Interviewer: The target is a Verrucomicrobiota protein containing a transglutaminase-like domain, a putative cysteine protease.

Target sequence: MRFRVSHTTQYKYSQPASESFAELRVWPQSNASQQVLKRELIVKPDTVIDHYVDYFGNNVEFFSIPYRHGELTVTSVAEVETCVVNPPAVVLETQVGEARQIFNSAQYQHYEFLQPSSLVPLNQHQSIRKRFFKQADEIGKALLELNSWIFKSFEYESGVTDISTPISQVVKERRGVCQDFAHLMLAILRSNGIPARYVSGYIEAFDPDLVDPEMIGAAASHAWVEVYLPGGTWWGLDPTNNQTAGERHVVVAVGRDYNDVAPMRGTYKGANDQKLNVMVELKRKPSETVSV

Starting minibinder: MTEEERAERRALLAEEYMRVKDEWLEKNARFMELMRRADALARSDEDDDAELAEVIAEMKEYRAILRELVNIMNELRRQIAE

A model of the two together, with the target as the first chain:
């Protein structure tokens, strides 16, 4: 599939402010399942944008605006082509016990994705974690069982959690958003010896109030997980929608938890408060104009 | 070079890769601490402009270090694949 994504982040400051430092992770990756065809970043007030690639392979853009301004607007526009990449059946049929042995022999590729992180502690909810990934289970089926269990056992509800809400509270309340479900899934996976990472990106949204077919993918920012398979590749799983990551998922950044992939972070001076507005639009594009 | 010699070379390279990765993780943790410090200084009522500027300069220095560590790890990864 081919998409145009527009991600606008707007800050309105209570008093004129300056940007001491701002860092962005809103440039989608090119990988085996997707290719970035075009990309533009527009920052107002206008400034010089620097770029680097971090440890996880994420595109990171950064800037400063050392003079006072009342408003900061950041608009990222990308055109992305996605495809489905399925793991071989033989990889998914690997028993969990054997998969763990394989993971131990390739530690340098995934070590950090087995460890606790600030938002993904591993020493909680052992009874839930013990339900999954028995030695003789086929790893593919066990992964889909966990994905389905989170989907069925938890209610999606915006506004009931924030980034600092611990996984234990999410488990107790059985309500949350995609970030909460991704962090919970990571905790279960890592505690079972299965390397897994947090994914931030976009999904083509299902909004029944949208009447424009070209706007059917009025996208929300989305979070899911990627799991390291015994074949040495990463497989996307979306517990919020009970799906594998497919053509409607656009990967932006990967990391240990949300703190590695936050779309925007930084410091500013001169104002006590700010009003944040985020608008994400994902528009499906025609794939080709030339017949086969 | 024998297969045994190649295996020893890859083991040494993998060990060095893990050492560089641990350094990256340590430096990244320090960078994140500096970012929290900068945020606290920016929100303060006190005149901390000089200290904030020093923290921002240190953050830029750490970012350059982190970038170089990634370059080293990418080269090691390439050599291990040989």
């Amino acid at each position: 599939m081919r998409f145009r994504v527009s991600h606008t982040t707007q800050y309105k400051y209570s008093q004129p402010a300056s940007e001491s430092f701002a860092e962005l992770r809103v440039w989608p990756q090119s990988n085996a399942s997707q290719q970035v065809l075009k990309r533009e970043l527009i920052v107002k007030p206008d400034t010089v944008i620097d770029h680097y690639v971090d440890y996880f392979g994420n595109n990171v853009e950064f800037f400063s605006i050392p003079y006072r301004h009342g408003e900061l607007t950041v608009t990222s526009v990308a055109e992305v082509e996605t495809c489905v990449v399925n793991p071989p059946a033989v990889v998914l049929e690997t028993q969990v016990g054997e998969a763990r042995q394989i993971f131990n022999s390739a530690q340098y590729q995934h070590y950090e994705f087995l460890q606790p992180s600030s938002l993904v502690p591993l020493n909680q909810h052992q009874s839930i974690r013990k339900r999954f990934f028995k030695q003789a289970d086929e790893i593919g089926k066990a992964l889909l069982e966990l994905n389905s269990w989170i989907f069925k056992s938890f209610e999606y509800e915006s506004g009931v959690t924030d980034i600092s809400t611990p996984i234990s509270q999410v488990v107790k309340e059985r309500r949350g958003v995609c970030q909460d479900f991704a962090h919970l899934m990571l905790a279960i996976l890592r505690s079972n010896g299965i390397p897994a990472r947090y994914v931030s990106g976009y999904i083509e949204a299902f909004d029944p109030d949208l009447v424009d077919p070209e706007m059917i993918g009025a996208a929300a920012s989305h979070a899911w997980v990627e799991v390291y398979l015994p074949g040495g590749t990463w497989w996307g799983l979306d517990p919020t929608n009970n799906q594998t990551a497919g053509e409607r998922h656009v990967v932006v950044a990967v990391g240990r938890d949300y703190n590695d992939v936050a779309p925007m972070r930084g410091t500013y001076k001169g104002a006590n408060d700010q009003k944040l507005n985020v608008m994400v639009e994902l528009k499906r594009k025609p794939s080709e104009t030339v017949s086969v | 070079m024998t297969e045994e010699e190649r295996a020893e070379r890859r083991a040494l390279l993998a060990e060095e890769y893990m050492r560089v990765k641990d350094e990256w993780l340590e430096k990244n943790a320090r960078f994140m601490e500096l970012m929290r410090r900068a945020d606290a200084l920016a929100r303060s009522d006190e005149d901390d402009d000089a200290e904030l500027a020093e923290v921002i300069a240190e953050m830029k220095e750490y970012r350059a270090i982190l970038r170089e560590l990634v370059n080293i790890m990418n080269e090691l990864r390439r050599q291990i694949a040989e």

All structures and binding outcomes here are computed predictions rather than measurements.

In the first round, is binding preserved when the binder carries Y17W and K21R?

Designer: No, predicted binding is reduced. Originally, binder Y17 rests against target Y108, while binder K21 forms a salt bridge with target E112 and hydrogen bonds to Y55 and the Y108 backbone. The variant cannot be placed reliably, so neither change can be singled out. The start remains the running best.

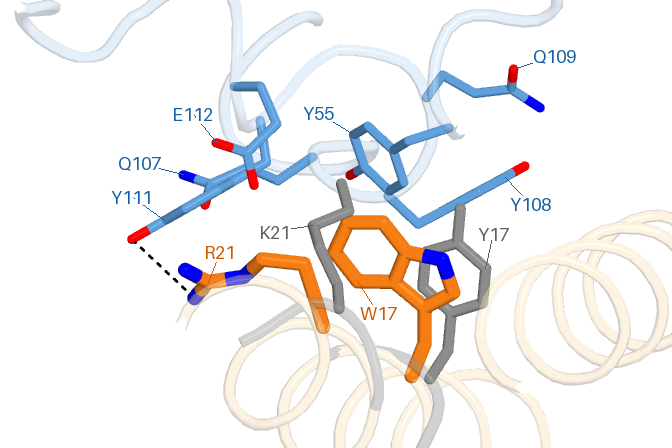
Y17W and K21R near target Y55, Y108 and E112, with old side chains gray, new ones orange and target residues blue. In every panel, a dashed line is a polar contact in that particular model; some don't hold up in repeat predictions, and the text doesn't count them.

Interviewer: Characterise the effect of M35F.

Designer: Neutral: predicted binding is about the same, so M35 stays. The methionine touches target F21 and R265, whereas phenylalanine touches R265 and G266, apparently an even trade.

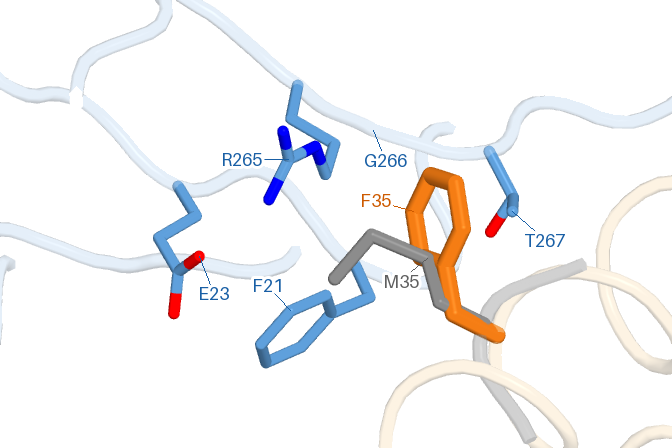
M35F beside target F21, R265 and G266.

Interviewer: How does R43G with D49E fare against the running best?

Designer: It fares far worse in the prediction and is dropped. Binder D49 normally pairs with target K269, while binder R43 has no stable target contact. Glycine may weaken the first helix, or the longer glutamate may spoil the salt bridge, but there is no trustworthy bound structure to check.

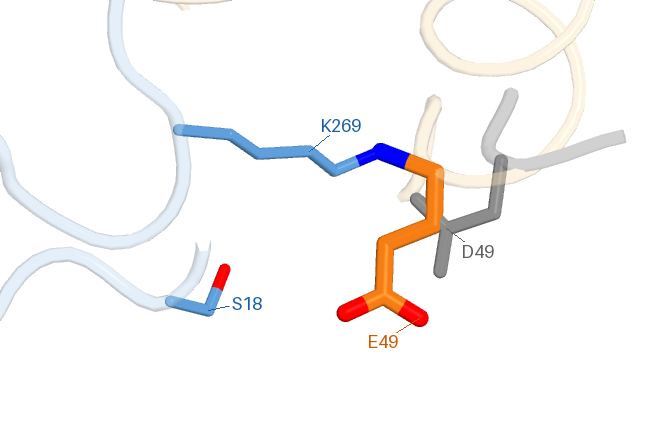
D49E near target S18 and K269.

Interviewer: How does K21E change affinity?

Designer: It is predicted to lower it sharply, so K21 stays. The binder's placement becomes uncertain, but replacing lysine with an acid beside target E112 plausibly turns a salt bridge into repulsion.

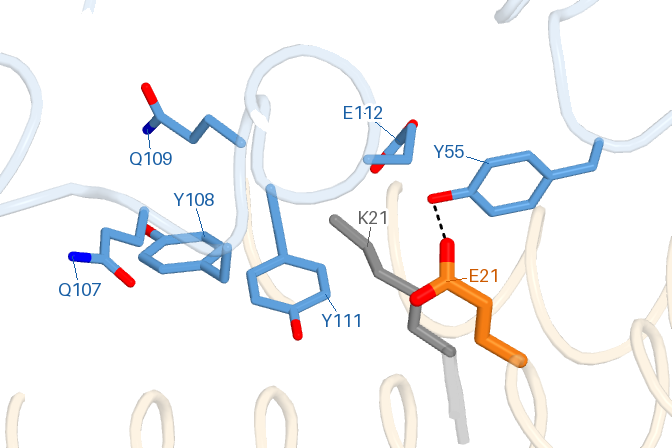
K21E among target Y55, Y108 and E112.

Interviewer: Does F31Y with D48N alter the stability of the association?

Designer: Yes, the modelled association becomes more stable, making this the running best. Binder F31 lies against target F21, whereas tyrosine, with its added hydroxyl, hydrogen bonds to target E23. In the binder's loop, D48 has no lasting contact, but N48 hydrogen bonds to target K269. Binder D39 and A42 also pick up target T267. Either change could be responsible.

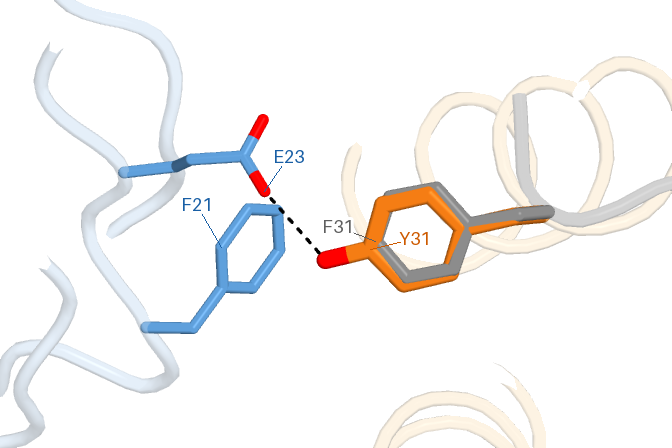
F31Y with target F21 and E23.

Interviewer: In what direction, if any, would N28Q with I56S move binding?

Designer: Steeply downward, by prediction, so neither is kept. Binder N28 only grazes target R256 and D260, while binder I56 sits against target F21. Neither replacement holds a contact, and binder M59 loses F21 too. I suspect that small, polar serine leaves the ring poorly covered, though the changes aren't separated.

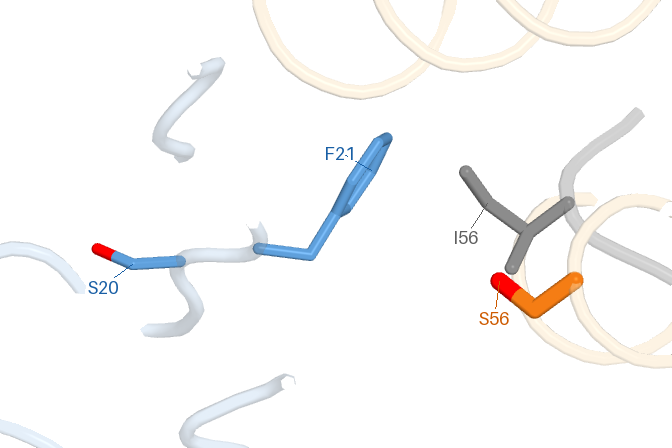
I56S beside target S20 and F21.

Interviewer: Is binding preserved in the R67L variant?

Designer: No, predicted binding is greatly reduced, and R67 stays. This arginine hydrogen bonds to the backbone of target H51 and lies against Y52. Leucine's side chain cannot donate that bond, which may be why no convincing complex emerges.

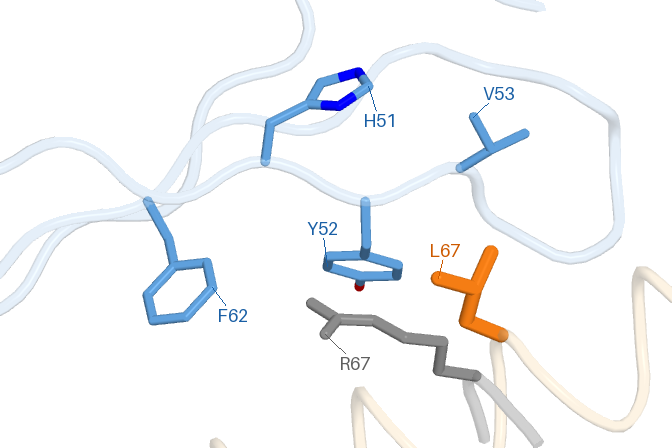
R67L near target H51 and Y52.

Interviewer: What is the effect of A14Q with K21W?

Designer: Unfavourable: computed binding suffers, and the pair is discarded. Binder position 14 touches target Y108 either way. Tryptophan contacts target Y55, Y111, E112 and R256, but gives up lysine's salt bridge and hydrogen bonds. The added bulk may not repay those polar interactions.

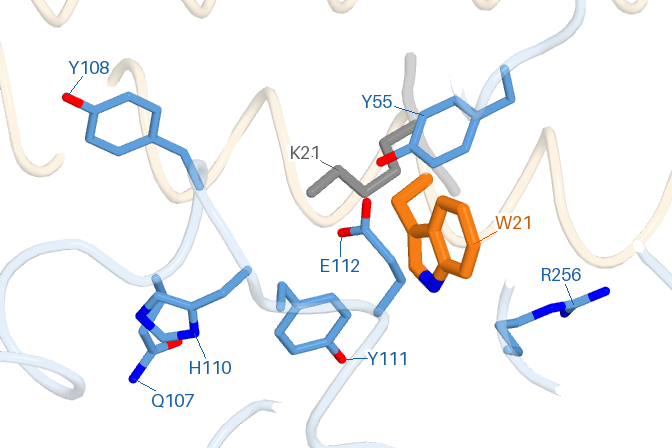
K21W among target Y55, Y111, E112 and R256.

Interviewer: How does K21W with R63W compare with the running best?

Designer: It is predicted to fare worse, so it isn't adopted. Binder W63 reaches target D50 and Y52 as well as F62, which arginine already touches. But binder W21 again lacks the salt bridge, and the binder shifts on the target. Sharing K21W with the previous round makes it the suspect, without isolating it.

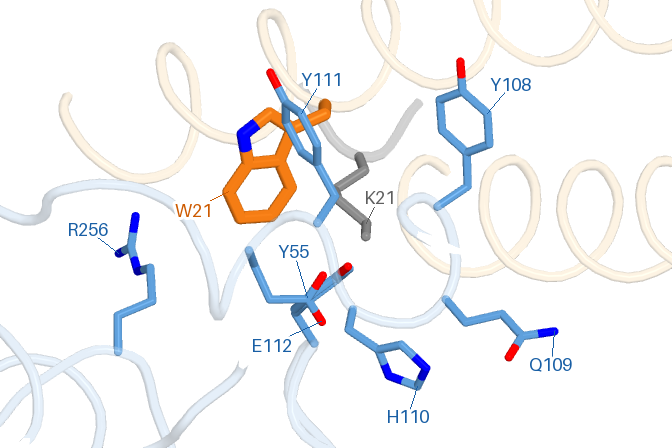
K21W with target Y55, Y108, Y111, E112 and R256.

Interviewer: What does M35F with D39M do to affinity?

Designer: It is expected to raise it greatly, and this becomes the running best. Binder F35 keeps methionine's contacts with target F21 and R265 and adds E23, F62 and G266. Binder M39 exchanges aspartate's hydrogen bond to target T267 for packing across F21 and R265 through T267. Two hydrophobic side chains seem to cover this strand surface well. M35F alone is neutral in the starting design, so the gain may come from D39M, the pairing or the changed surroundings.

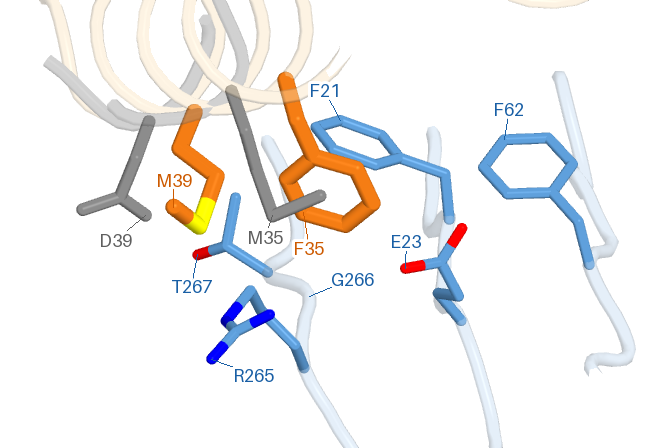
M35F and D39M against target F21, E23, F62 and R265 through T267.

Interviewer: Does F35Q with R63E alter the stability of the association?

Designer: Yes, it becomes far less stable in the prediction, and both are rejected. In the running best, binder R63 forms a salt bridge with target D50 and leans on Y52 and F62. Glutamate could repel D50, and glutamine could forfeit the ring's broad packing at binder position 35. Without a dependable bound model, both remain inferences.

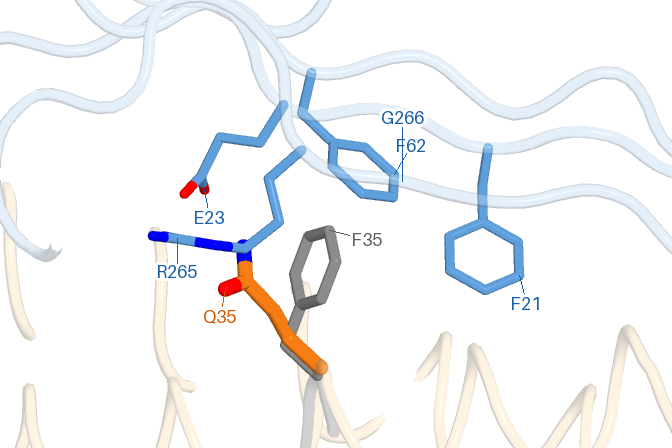
F35Q laid onto the earlier design's pose, near target F21, E23, F62 and R265.

Interviewer: Which way, if any, would N48Y with R63E move binding?

Designer: Far downward, as computed, so the running best stands. No clear binding arrangement emerges. Tyrosine may break the loop's hydrogen bond to target K269, and R63E again would put an acid near target D50. The recurring charge reversal is suggestive, but it has a partner both times.

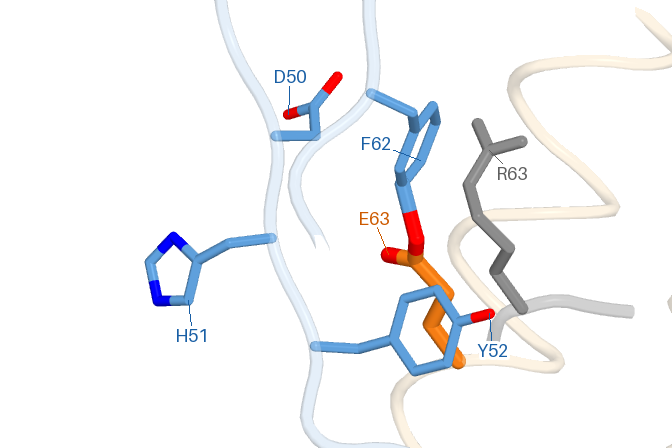
R63E near target D50, Y52 and F62.

Interviewer: Is binding preserved with R67K and V70K?

Designer: No, modelled binding is reduced, and neither carries forward. Binder K70 keeps valine's contact with target D54 and adds Y55, including a bond to its backbone. Binder K67 still touches target Y52, but loses arginine's salt bridge to D50 and bond to the H51 backbone. Arginine's branched tip may serve both partners in a way lysine cannot.

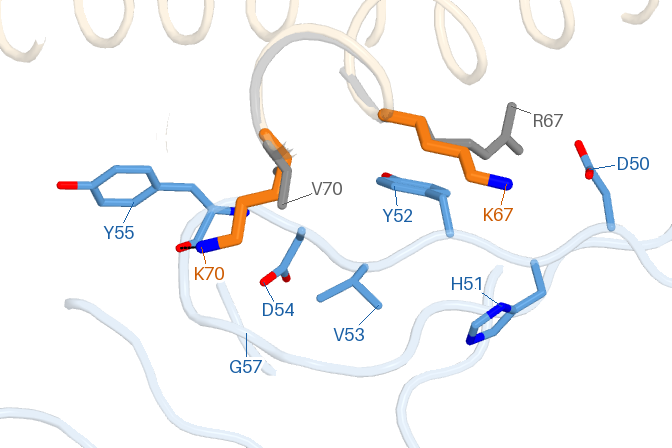
R67K and V70K along target D50 through Y55.

Interviewer: How would you characterise L25F?

Designer: Favourable: predicted binding improves, giving a new running best. Leucine only brushes target R256, whereas phenylalanine settles against Y55, F56, E112 and R256. The larger ring probably fills space that leucine leaves open. The gain comes despite binder D22 now lying near the like charge of target E112.

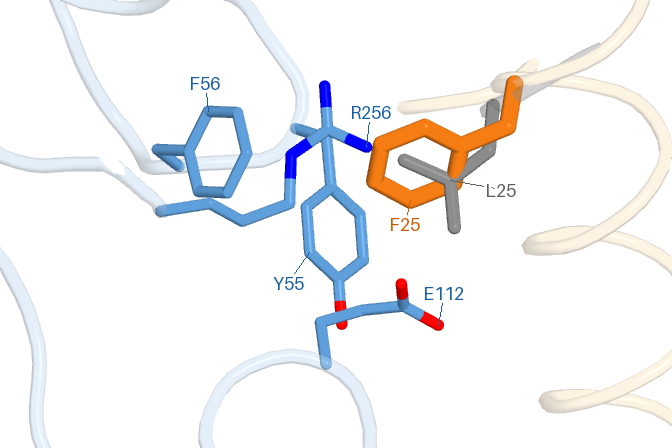
L25F among target Y55, F56, E112 and R256.

Interviewer: How does L41F fare against the running best?

Designer: About equally in the prediction, so L41 stays. Both side chains merely skim target K269, suggesting that a ring has little to grip here.

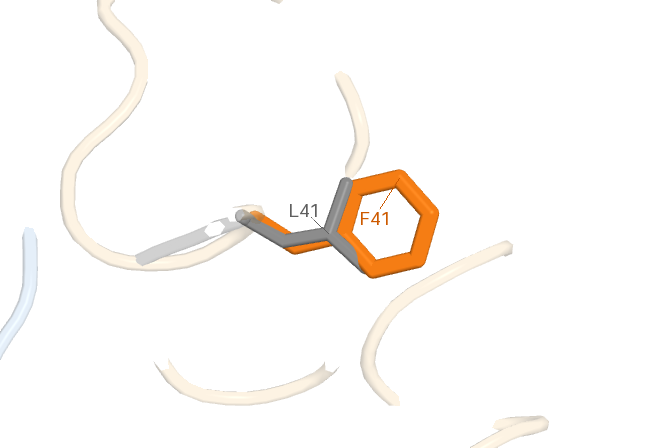
L41F, with no target residue close enough to be drawn.

Interviewer: How does K21R alone change affinity?

Designer: It is predicted to leave it about unchanged, so K21 is retained. Arginine keeps the salt bridge to target E112 and the contact with Y55, and also touches Y111. That points toward Y17W as the first round's problem, although the surrounding design differs.

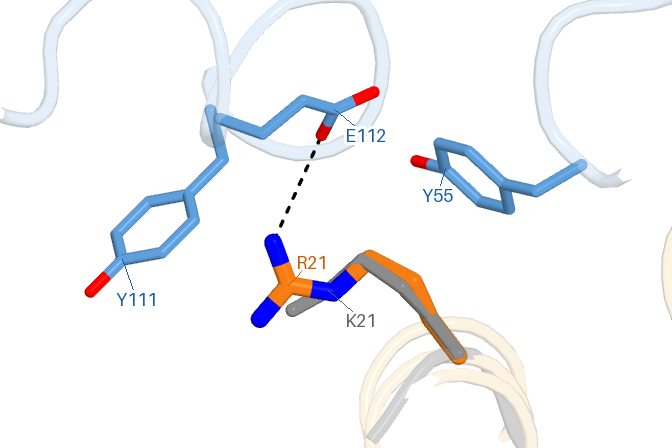
K21R beside target Y55, Y111 and E112.

Interviewer: Which design ranks highest overall?

Designer: The one carrying L25F, F31Y, M35F, D39M and D48N. It is predicted to bind far better than the start, with a confidently modelled interface.

Its sequence: MTEEERAERRALLAEEYMRVKDEWFEKNARYMELFRRAMALARSDEDNDAELAEVIAEMKEYRAILRELVNIMNELRRQIAE

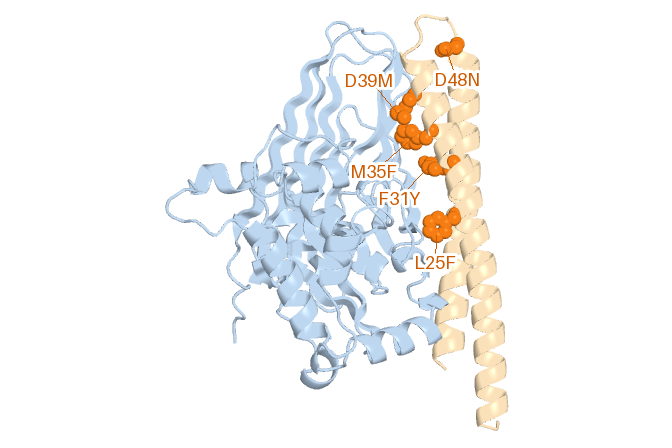
The whole final complex, with the target pale blue, the binder pale orange and side chains that differ from the start as orange spheres.

Interviewer: What does this target want from a binder?

Designer: The predictions favour hydrophobic cover over the target's strands around F21, F62 and R265 through T267, supplied by binder F35, M39 and I56. They also favour an aromatic ring at binder position 25, against target Y55, F56 and R256.

Around that packing, they favour matched polar partners. Binder position 21 does best with lysine or arginine facing target E112. Binder R63 and R67 pair with target D50, and R67 also bonds to the target's H51 backbone. Binder Y31 and N48, which improve the prediction as a pair, offer hydrogen bonds to target E23 and K269.

The predictions argue against an acid at binder position 21 and leucine at 67. With less certainty, because these come in paired changes, they also disfavour tryptophan at 21, an acid at 63, lysine at 67 and polar side chains at 35 or 56. Extra bulk at position 41, which scarcely reaches the target, brings no predicted benefit.